The target was the PTS EIIA type-4 domain-containing protein from Sulfobacillus.

Target sequence: MTGILLVSHSKQLAEGLAQLLHGVAGEDLLIETVGGMKTLGVDATMVLEGVDDLTDLGCTTILIFGDLGSAFLAAETARDLMQGSVDIRVVDAPFVEGSLAACMVLSMGSSAEEAITAAEEAYQIRKR

Starting minibinder sequence: MDREALRRLARRVRTAYENGMSPSEVAHFMIELLGTDPEAAEVFSARGANPDVFREFRRLVRQ

The predicted pose of the binder on its target:
């Protein structure tokens, strides 16, 4: 089972994105959010907590999306600390457009690899 | 929600797969429809709000 972890410096931003993804991709996808509540920021400990929440729900593969480069660093650090105990993929994609494309792919029953591909391709799609 | 609109969208998505579009290409096609086709947007919203609609959509696409 593939889960989505949204990593942001602001938990409220990640929660807003999760609502969008659920609204389009449906309840079949497990989505968790991490980020600063009272103060902005995110670190590897927060990411590990989100990973644990998804694995407790039965996820064996986790796709991680981040809003800024430091969110990617936190996610990569958390992945390395897990030492491969969970299949963690830090996806280099736009936070909104990439996670939406990944969720569309997963909602149709396609693989995590195909979801990653769709997410990465979002960098090539302009709004205009 | 209009059940015929559901069938029309599912047929368009299934046809895209049958024409050789990859899952990535189909996903981006669906995202484009969400933003440009009011009938498709209505179906996506109903699909997200109702698990029965979601399952019916997947069934129609996969047949």
């Amino acid at each position: 089972m593939t889960g989505i972890l949204l990593v942001s410096h602001s938990k409220q931003l990640a929660e807003g994105l999760a609502q969008l993804l659920h609204g389009v991709a449906g309840e079949d996808l497990l989505i968790e959010t991490v980020g600063g509540m009272k103060t902005l920021g995110v670190d590897a400990t927060m990411v590990l907590e989100g990973v644990d929440d998804l694995t407790d729900l039965g996820c064996t593969t986790i796709l991680i999306f981040g809003d800024l480069g430091s969110a990617f660093l936190a996610a990569e650090t958390a992945r390395d600390l897990m030492q491969g105990s969970v299949d963690i993929r830090v996806v280099d994609a736009p936070f909104v457009e990439g996670s939406l494309a990944a969720c569309m792919v997963l909602s149709m029953g396609s693989s995590a690899e195909e979801a990653i591909t769709a997410a990465e391709e979002a960098y090539q799609i302009r709004k205009r | 929600m209009d059940r015929e609109a559901l069938r029309r969208l599912a047929r368009r998505v299934r046809t895209a797969y049958e024409n050789g579009m990859s899952p990535s290409e189909v996903a981006h096609f669906m995202i484009e429809l969400l933003g440009t086709d009011p009938e498709a947007a209505e179906v996506f919203s109903a699909r997200g709000a109702n698990p029965d609609v979601f399952r019916e959509f997947r069934r129609l696409v996969r047949q």

All structures and binding outcomes below were computed, and none was measured.

## Step 1

Judged against the starting design, P23A, R47E and R58M together conferred greatly diminished predicted binding. Binder P23, in helix 2, had rested against target S110 and E114, while R47, in helix 3, had hydrogen-bonded to the backbone of target V24. R58, in helix 4, had only grazed target S107 and G109. The variant could not be placed reliably on the target. Removing the proline ring or adding negative charge near an acidic target loop may have contributed, but neither was tested alone.

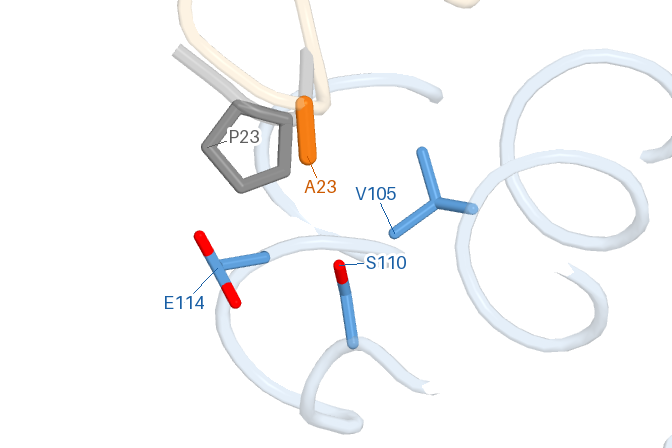
P23A near target V105, S110 and E114, with the old side chain in gray, the new one in orange and target residues in blue. Only one of the repeated predictions is pictured each time, with dashes for its possible hydrogen bonds; the text counts only contacts that most of the models share.

## Step 2

Next to the starting design, the R47M variant was predicted to bind about equally well. Methionine could not supply the hydrogen bond to the backbone of target V24 and only brushed G23, suggesting that this bond contributed little. The edit was not kept.

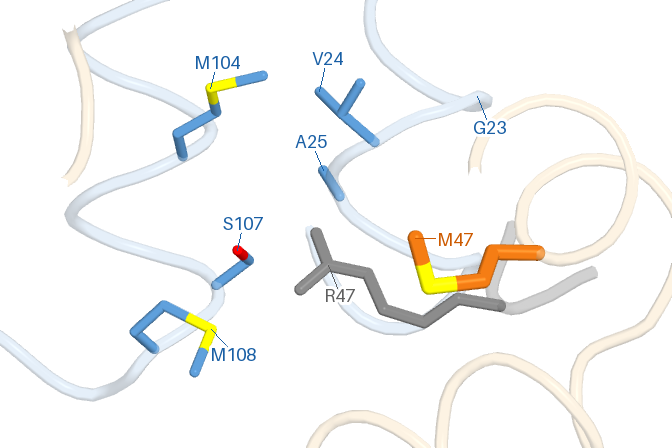
R47M with target G23, V24, A25, M104, S107 and M108.

## Step 3

The variant carrying V13A, S24Q and F54Y showed a large loss in predicted affinity, and its binding mode was uncertain. Binder V13, in helix 1, had made no consistent target contact. S24, in helix 2, had sat against target A118 and hydrogen-bonded to E121, and F54, in helix 4, had leaned on target S107. Glutamine may have been too long for the serine's site, although the other edits could also have been responsible.

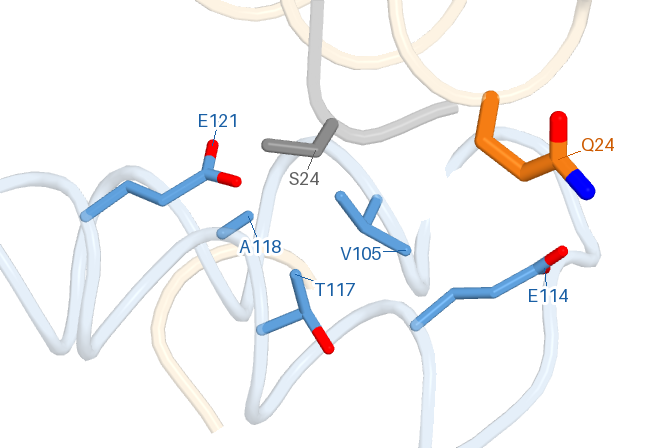
S24Q, overlaid on the earlier design's pose, with target V105, E114, T117, A118 and E121.

## Step 4

Together, M30R, L34W and F44Y left the binder holding the target about as tightly in the prediction. In helix 2, R30 preserved the methionine's packing against target M104 and added a hydrogen bond to its backbone. W34 extended the leucine's contact with target V24 to L20, L100 and M104. Y44, in helix 3, lay against target M104 as the phenylalanine had. The broader interface brought no net benefit, so the starting design was retained.

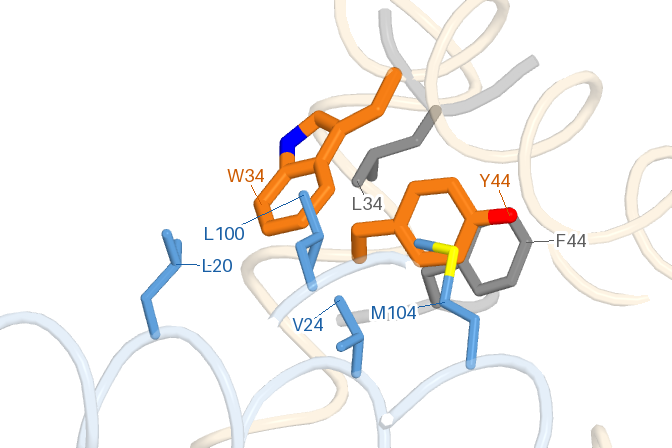
L34W and F44Y with target L20, V24, L100 and M104.

## Step 5

The computed effect of H28K on binding was strongly unfavorable. Binder H28, in helix 2, had donated a hydrogen bond to the backbone of target A118 while packing against A122 and I125. With lysine, no dependable pose emerged. The compact ring probably provided polar bonding and flat packing together, which a flexible, charged chain could not reproduce.

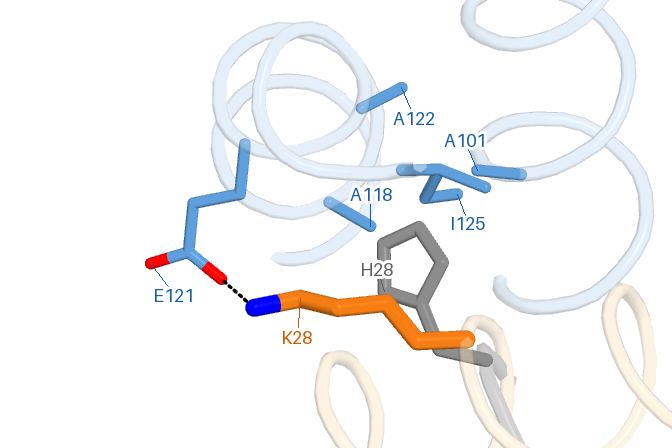
H28K with target A101, A118, E121, A122 and I125.

## Step 6

Judged against the starting design, S24L, A27V and F54N conferred much weaker predicted binding, with no trustworthy pose. Leucine removed the hydroxyl that had bonded to target E121. Valine added branching in helix 2, where binder A27 had lightly touched target A101, M104 and V105. Asparagine replaced the ring that had met target S107. Crowding along helix 2 was a plausible but unproven cause.

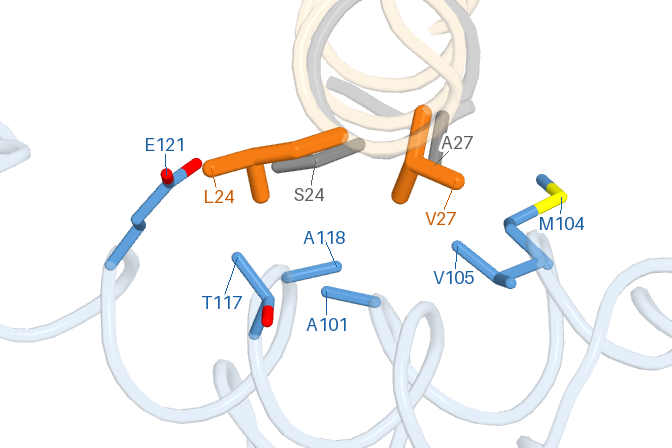
S24L and A27V, overlaid on the earlier design's pose, with target A101, M104, V105, T117, A118 and E121.

## Step 7

Next to the starting design, the S24K variant was predicted to bind far worse. Lysine might in principle have paired with target E121, yet the model found no convincing arrangement of the complex. Together with the glutamine and leucine variants, this suggested that binder position 24 needed a small side chain, able to fit against target A118 while bonding to E121.

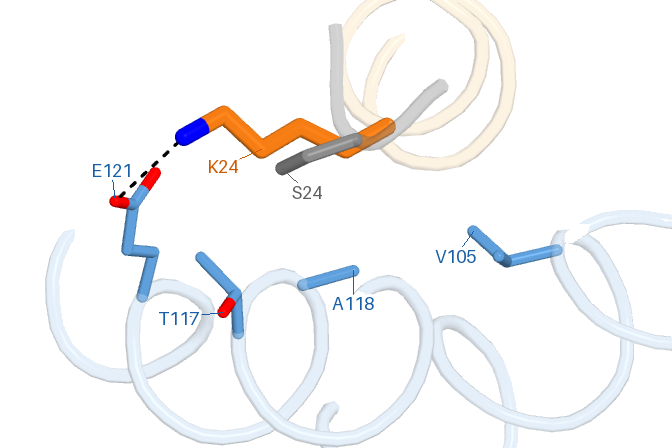
S24K with target V105, T117, A118 and E121.

## Step 8

Variant R47Y showed essentially no change in predicted affinity. Tyrosine exchanged the hydrogen bond to the backbone of target V24 for packing against the same residue. As with methionine, binder position 47 appeared tolerant of a large, uncharged replacement. The edit was not carried forward.

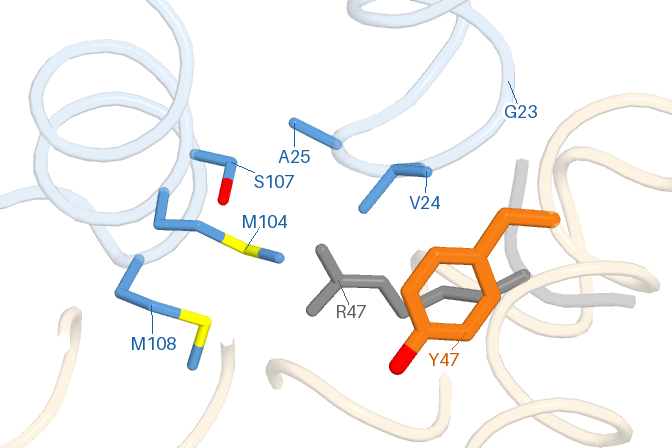
R47Y with target G23, V24, A25, M104, S107 and M108.

## Step 9

I31K was expected to leave the binder attached much less tightly. Binder I31, in helix 2, had nestled among target L100, A101 and M104, and the lysine variant had no well-defined pose. This nonpolar patch offered little to compensate a buried charge, which probably explained the loss.

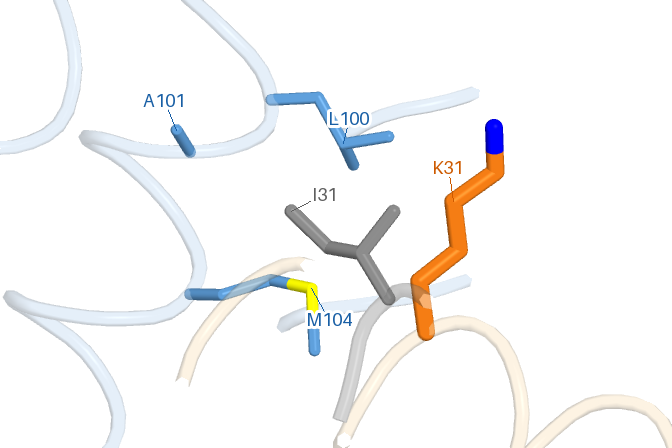
I31K with target L100, A101 and M104.

## Step 10

The combined effect of P23G, R47I and P51G on computed binding was strongly unfavorable, and the docking was unreliable. The edits removed binder P23 from against target S110 and E114, the R47 hydrogen bond to target V24, and the packing of helix 4 residue P51 against target E27. Exchanging rigid prolines for glycines may also have loosened the helix starts, though the individual effects were unresolved.

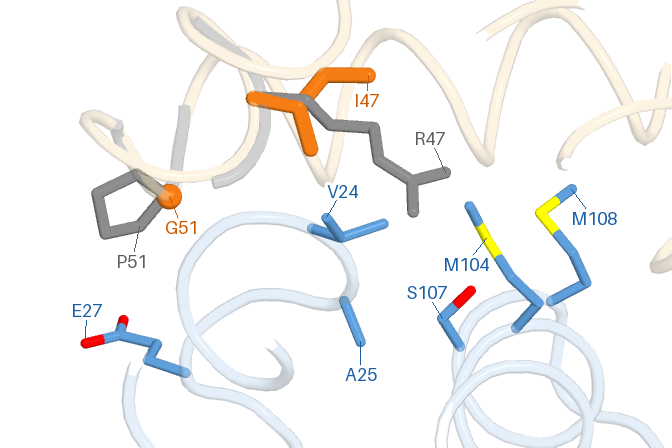
R47I and P51G, overlaid on the earlier design's pose, with target V24, A25, E27, M104, S107 and M108.

## Step 11

Judged against the starting design, A27Q, L34I and S45H conferred sharply diminished predicted binding. No credible pose remained. Binder A27 had faced target A101, M104 and V105, L34 had packed against target V24, and S45, in helix 3, had skimmed target G23. As in step 6, a larger residue at position 27 may have held the helices apart, but the accompanying edits prevented a firm assignment.

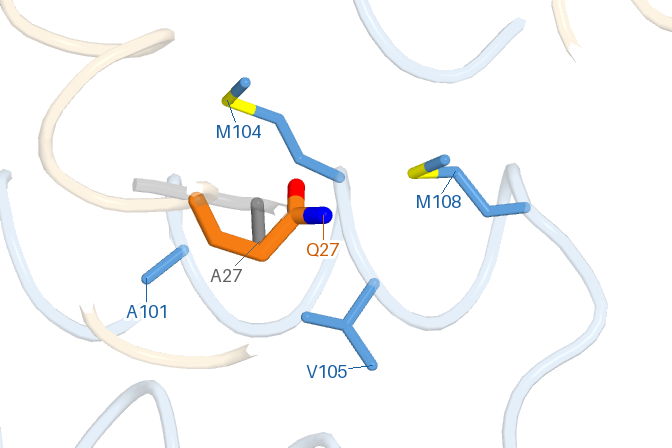
A27Q with target A101, M104, V105 and M108.

## Step 12

Next to the starting design, the Y17L variant was predicted to bind worse. Binder Y17, in helix 1, had made glancing contact with target M108, which leucine did not maintain. Binder V61 also lost its packing on M108, although A27 settled against target M104. The tyrosine may have helped organize the binder's surface around M108.

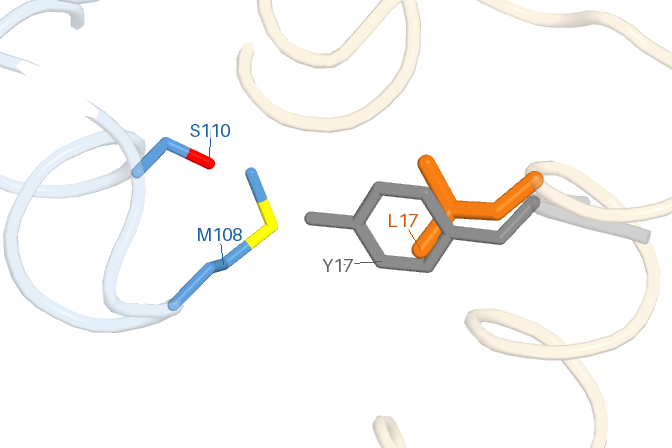
Y17L with target M108 and S110.

## Step 13

Variant M30R showed a large gain in predicted affinity and became the best design so far. Methionine had simply packed against target M104. Arginine kept that contact, reached target M108, and hydrogen-bonded to S107 and the backbone of M104. Binder A27 also packed against M104, while F44 lost its contact there and R47 lost its bond to target V24.

Arginine probably suited this site because its hydrocarbon stem could lie against the methionines while its tip reached polar groups. The same edit had been present in step 4, so L34W, F44Y or both had apparently offset its benefit.

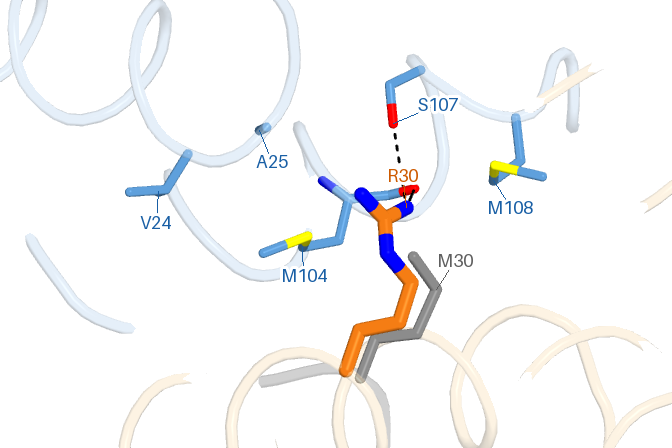
M30R with target V24, A25, M104, S107 and M108.

## Step 14

G48A left the binder holding the target less tightly in the prediction than the best design so far. Binder G48, in helix 3, had no persistent target contact, and alanine only grazed target G23 and E27. Binder R47 regained its hydrogen bond to the backbone of target V24. These contacts did not explain the loss, and the edit was set aside.

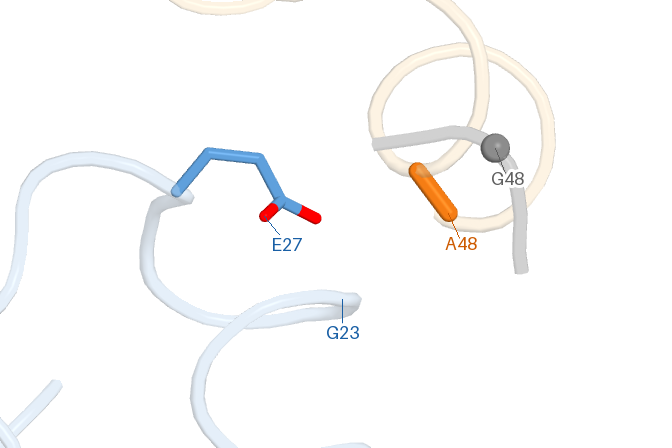
G48A with target G23 and E27.

## Step 15

The joint effect of R47M, G48A and F54N on computed binding was strongly favorable, and this variant, still carrying M30R, became the best design so far. Binder R47 had by then only brushed target Q19, and M47 made no lasting contact. A48 packed against target V24, A25 and G26, the residues previously covered by binder F54, and formed a backbone-to-backbone hydrogen bond with target E27. N54 instead bonded to the backbone of target S107.

Binder S24 gained packing on target T117. The binder gave up the contact of A27 with target M104, the salt bridge from R58 to target D28, and the bond from R62 to the backbone of target M108.

Removing the phenyl ring may have made room for A48 to meet the target loop. No edit could be credited individually: in earlier designs, R47M alone had been neutral, G48A alone unfavorable, and F54N part of an unfavorable combination.

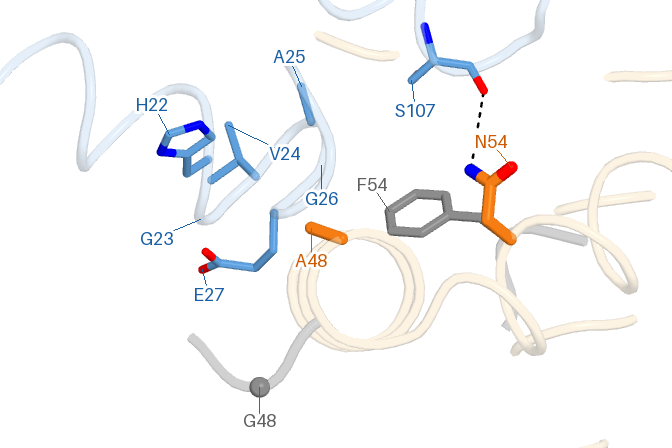
G48A and F54N, with the old binder overlaid on the new pose, near target H22, G23, V24, A25, G26, E27 and S107.

## Step 16

Judged against the best design so far, S45L conferred greatly diminished predicted binding. Binder S45 had lightly touched target G23, whereas leucine found no stable partner. Binder R30 lost its bond to the backbone of target M104 and its packing on M108, and L34 left target V24. New contacts from binder P23, A27 and A48 to target S110, A101 and G23, respectively, did not compensate. The leucine seemed to act indirectly, by altering how the binder sat.

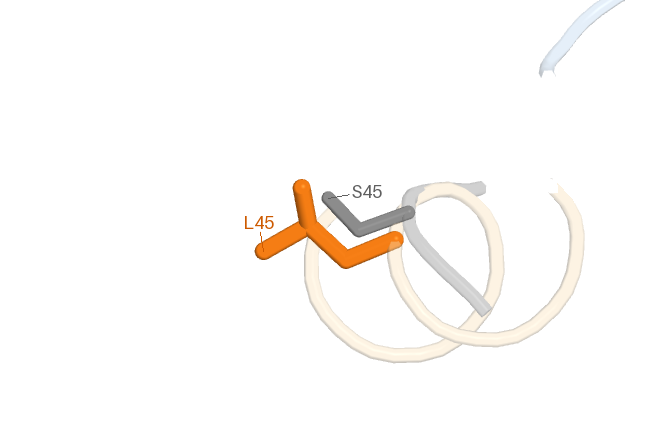
S45L, with the old binder overlaid on the new pose and no target residue close enough to be drawn.

## Step 17

Next to the best design so far, the F57L variant was predicted to bind far worse. Binder F57, in helix 4, had packed against target M108, and the smaller leucine lost that contact. Binder A48 also lost its packing on target V24 and A25 and its backbone bond with E27. The aromatic ring probably both engaged the methionine and supported the wider interface.

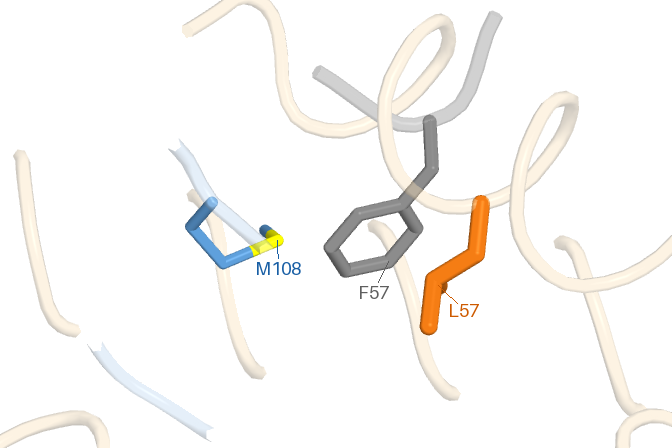
F57L with target M108.

## Step 18

The variant carrying E4A, R7E and S45L showed a loss in predicted affinity relative to the best design so far. None of the new side chains contacted the target consistently, nor had the original helix 1 residues E4 and R7. Binder R30 again lost its backbone bond to target M104 and its packing on M108, and S24 left target T117. Binder P23, A27 and F44 gained packing on target V105, A101 and L20, respectively. The resemblance to step 16 pointed to S45L, although the contacts did not explain why this loss was milder.

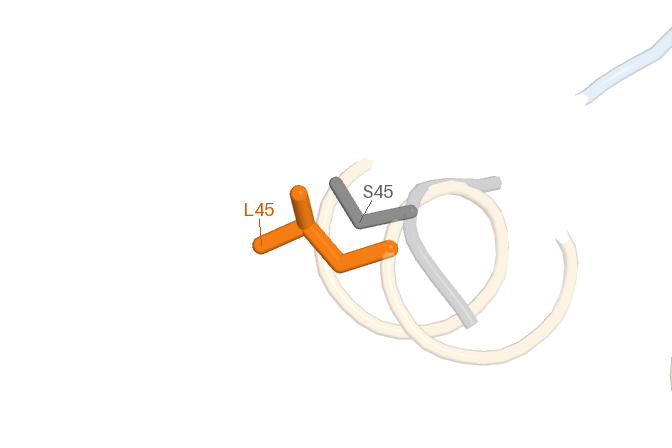
S45L, with the old binder overlaid on the new pose and no target residue near enough to be shown.

## Step 19

R3Q, P23A and D52A were expected to leave the binder attached less tightly than the best design so far. Binder positions 3 and 52, in helices 1 and 4, had no regular target contact before or after. A23 kept the proline's contact with target E114 and added V105, but the pose shifted. Binder A27 met target A101, F44 met target V24, and N54 bonded to the backbone of target A25. Meanwhile, binder S24 left target T117, and R30 lost its backbone bond to target M104 and its packing on M108. Disturbance of R30 was again a plausible cause, though no single edit could be blamed.

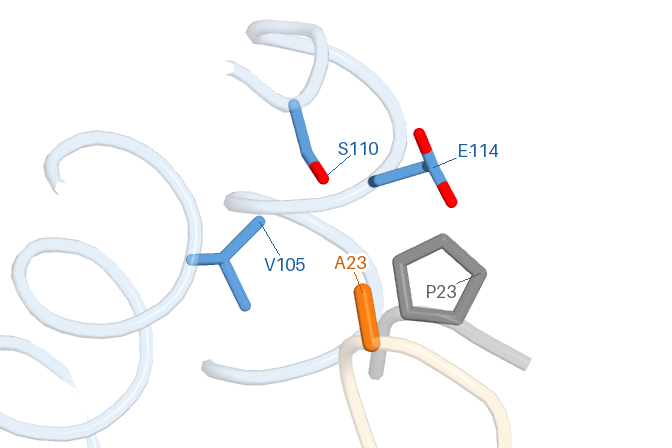
P23A with target V105, S110 and E114.

## Final design

The best design overall came from step 15 and carried M30R, R47M, G48A and F54N. It was predicted to bind far better than the starting design, with a confidently modelled interface.

Final sequence: MDREALRRLARRVRTAYENGMSPSEVAHFRIELLGTDPEAAEVFSAMAANPDVNREFRRLVRQ

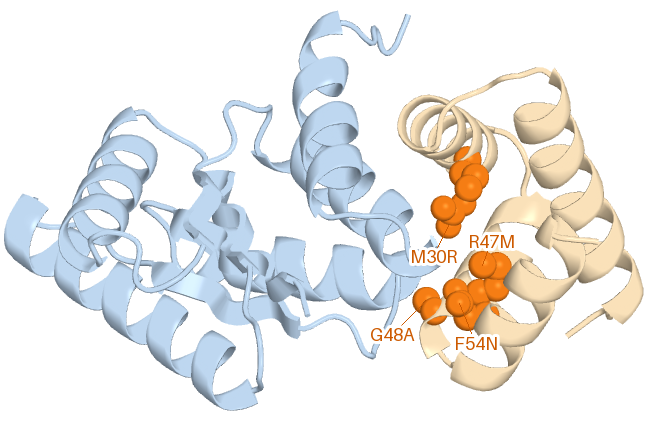
The final complex, with the target in pale blue, the binder in pale orange and side chains that differ from the start as orange spheres.

## What the predictions favored

Binder helix 2 carried much of the interface. The predictions favored a small hydroxyl-bearing residue at position 24 for target A118 and E121, histidine at 28 for target A118, A122 and I125, and a hydrophobic residue at 31 for target L100, A101 and M104. Arginine at 30, combining packing and hydrogen bonding along target M104, S107 and M108, gave the clearest single-edit gain.

Target M108 was best served by aromatic F57, accompanied by binder R58 and V61, while binder L34 covered target V24. Alanine at 48 against the target's V24–E27 segment was favored only in combination with M47 and N54, the latter bonding to the backbone of target S107. Position 47 itself was comparatively tolerant.

The predictions argued against lysine at binder positions 24, 28 and 31, and against leucine at 17, 45 and 57. Replacing P23 or enlarging A27 also appeared risky, although both were tried only alongside other edits. Overall, they favored close-fitting side chains that preserved the contacts of R30 over added bulk or extra contacts gained at its expense.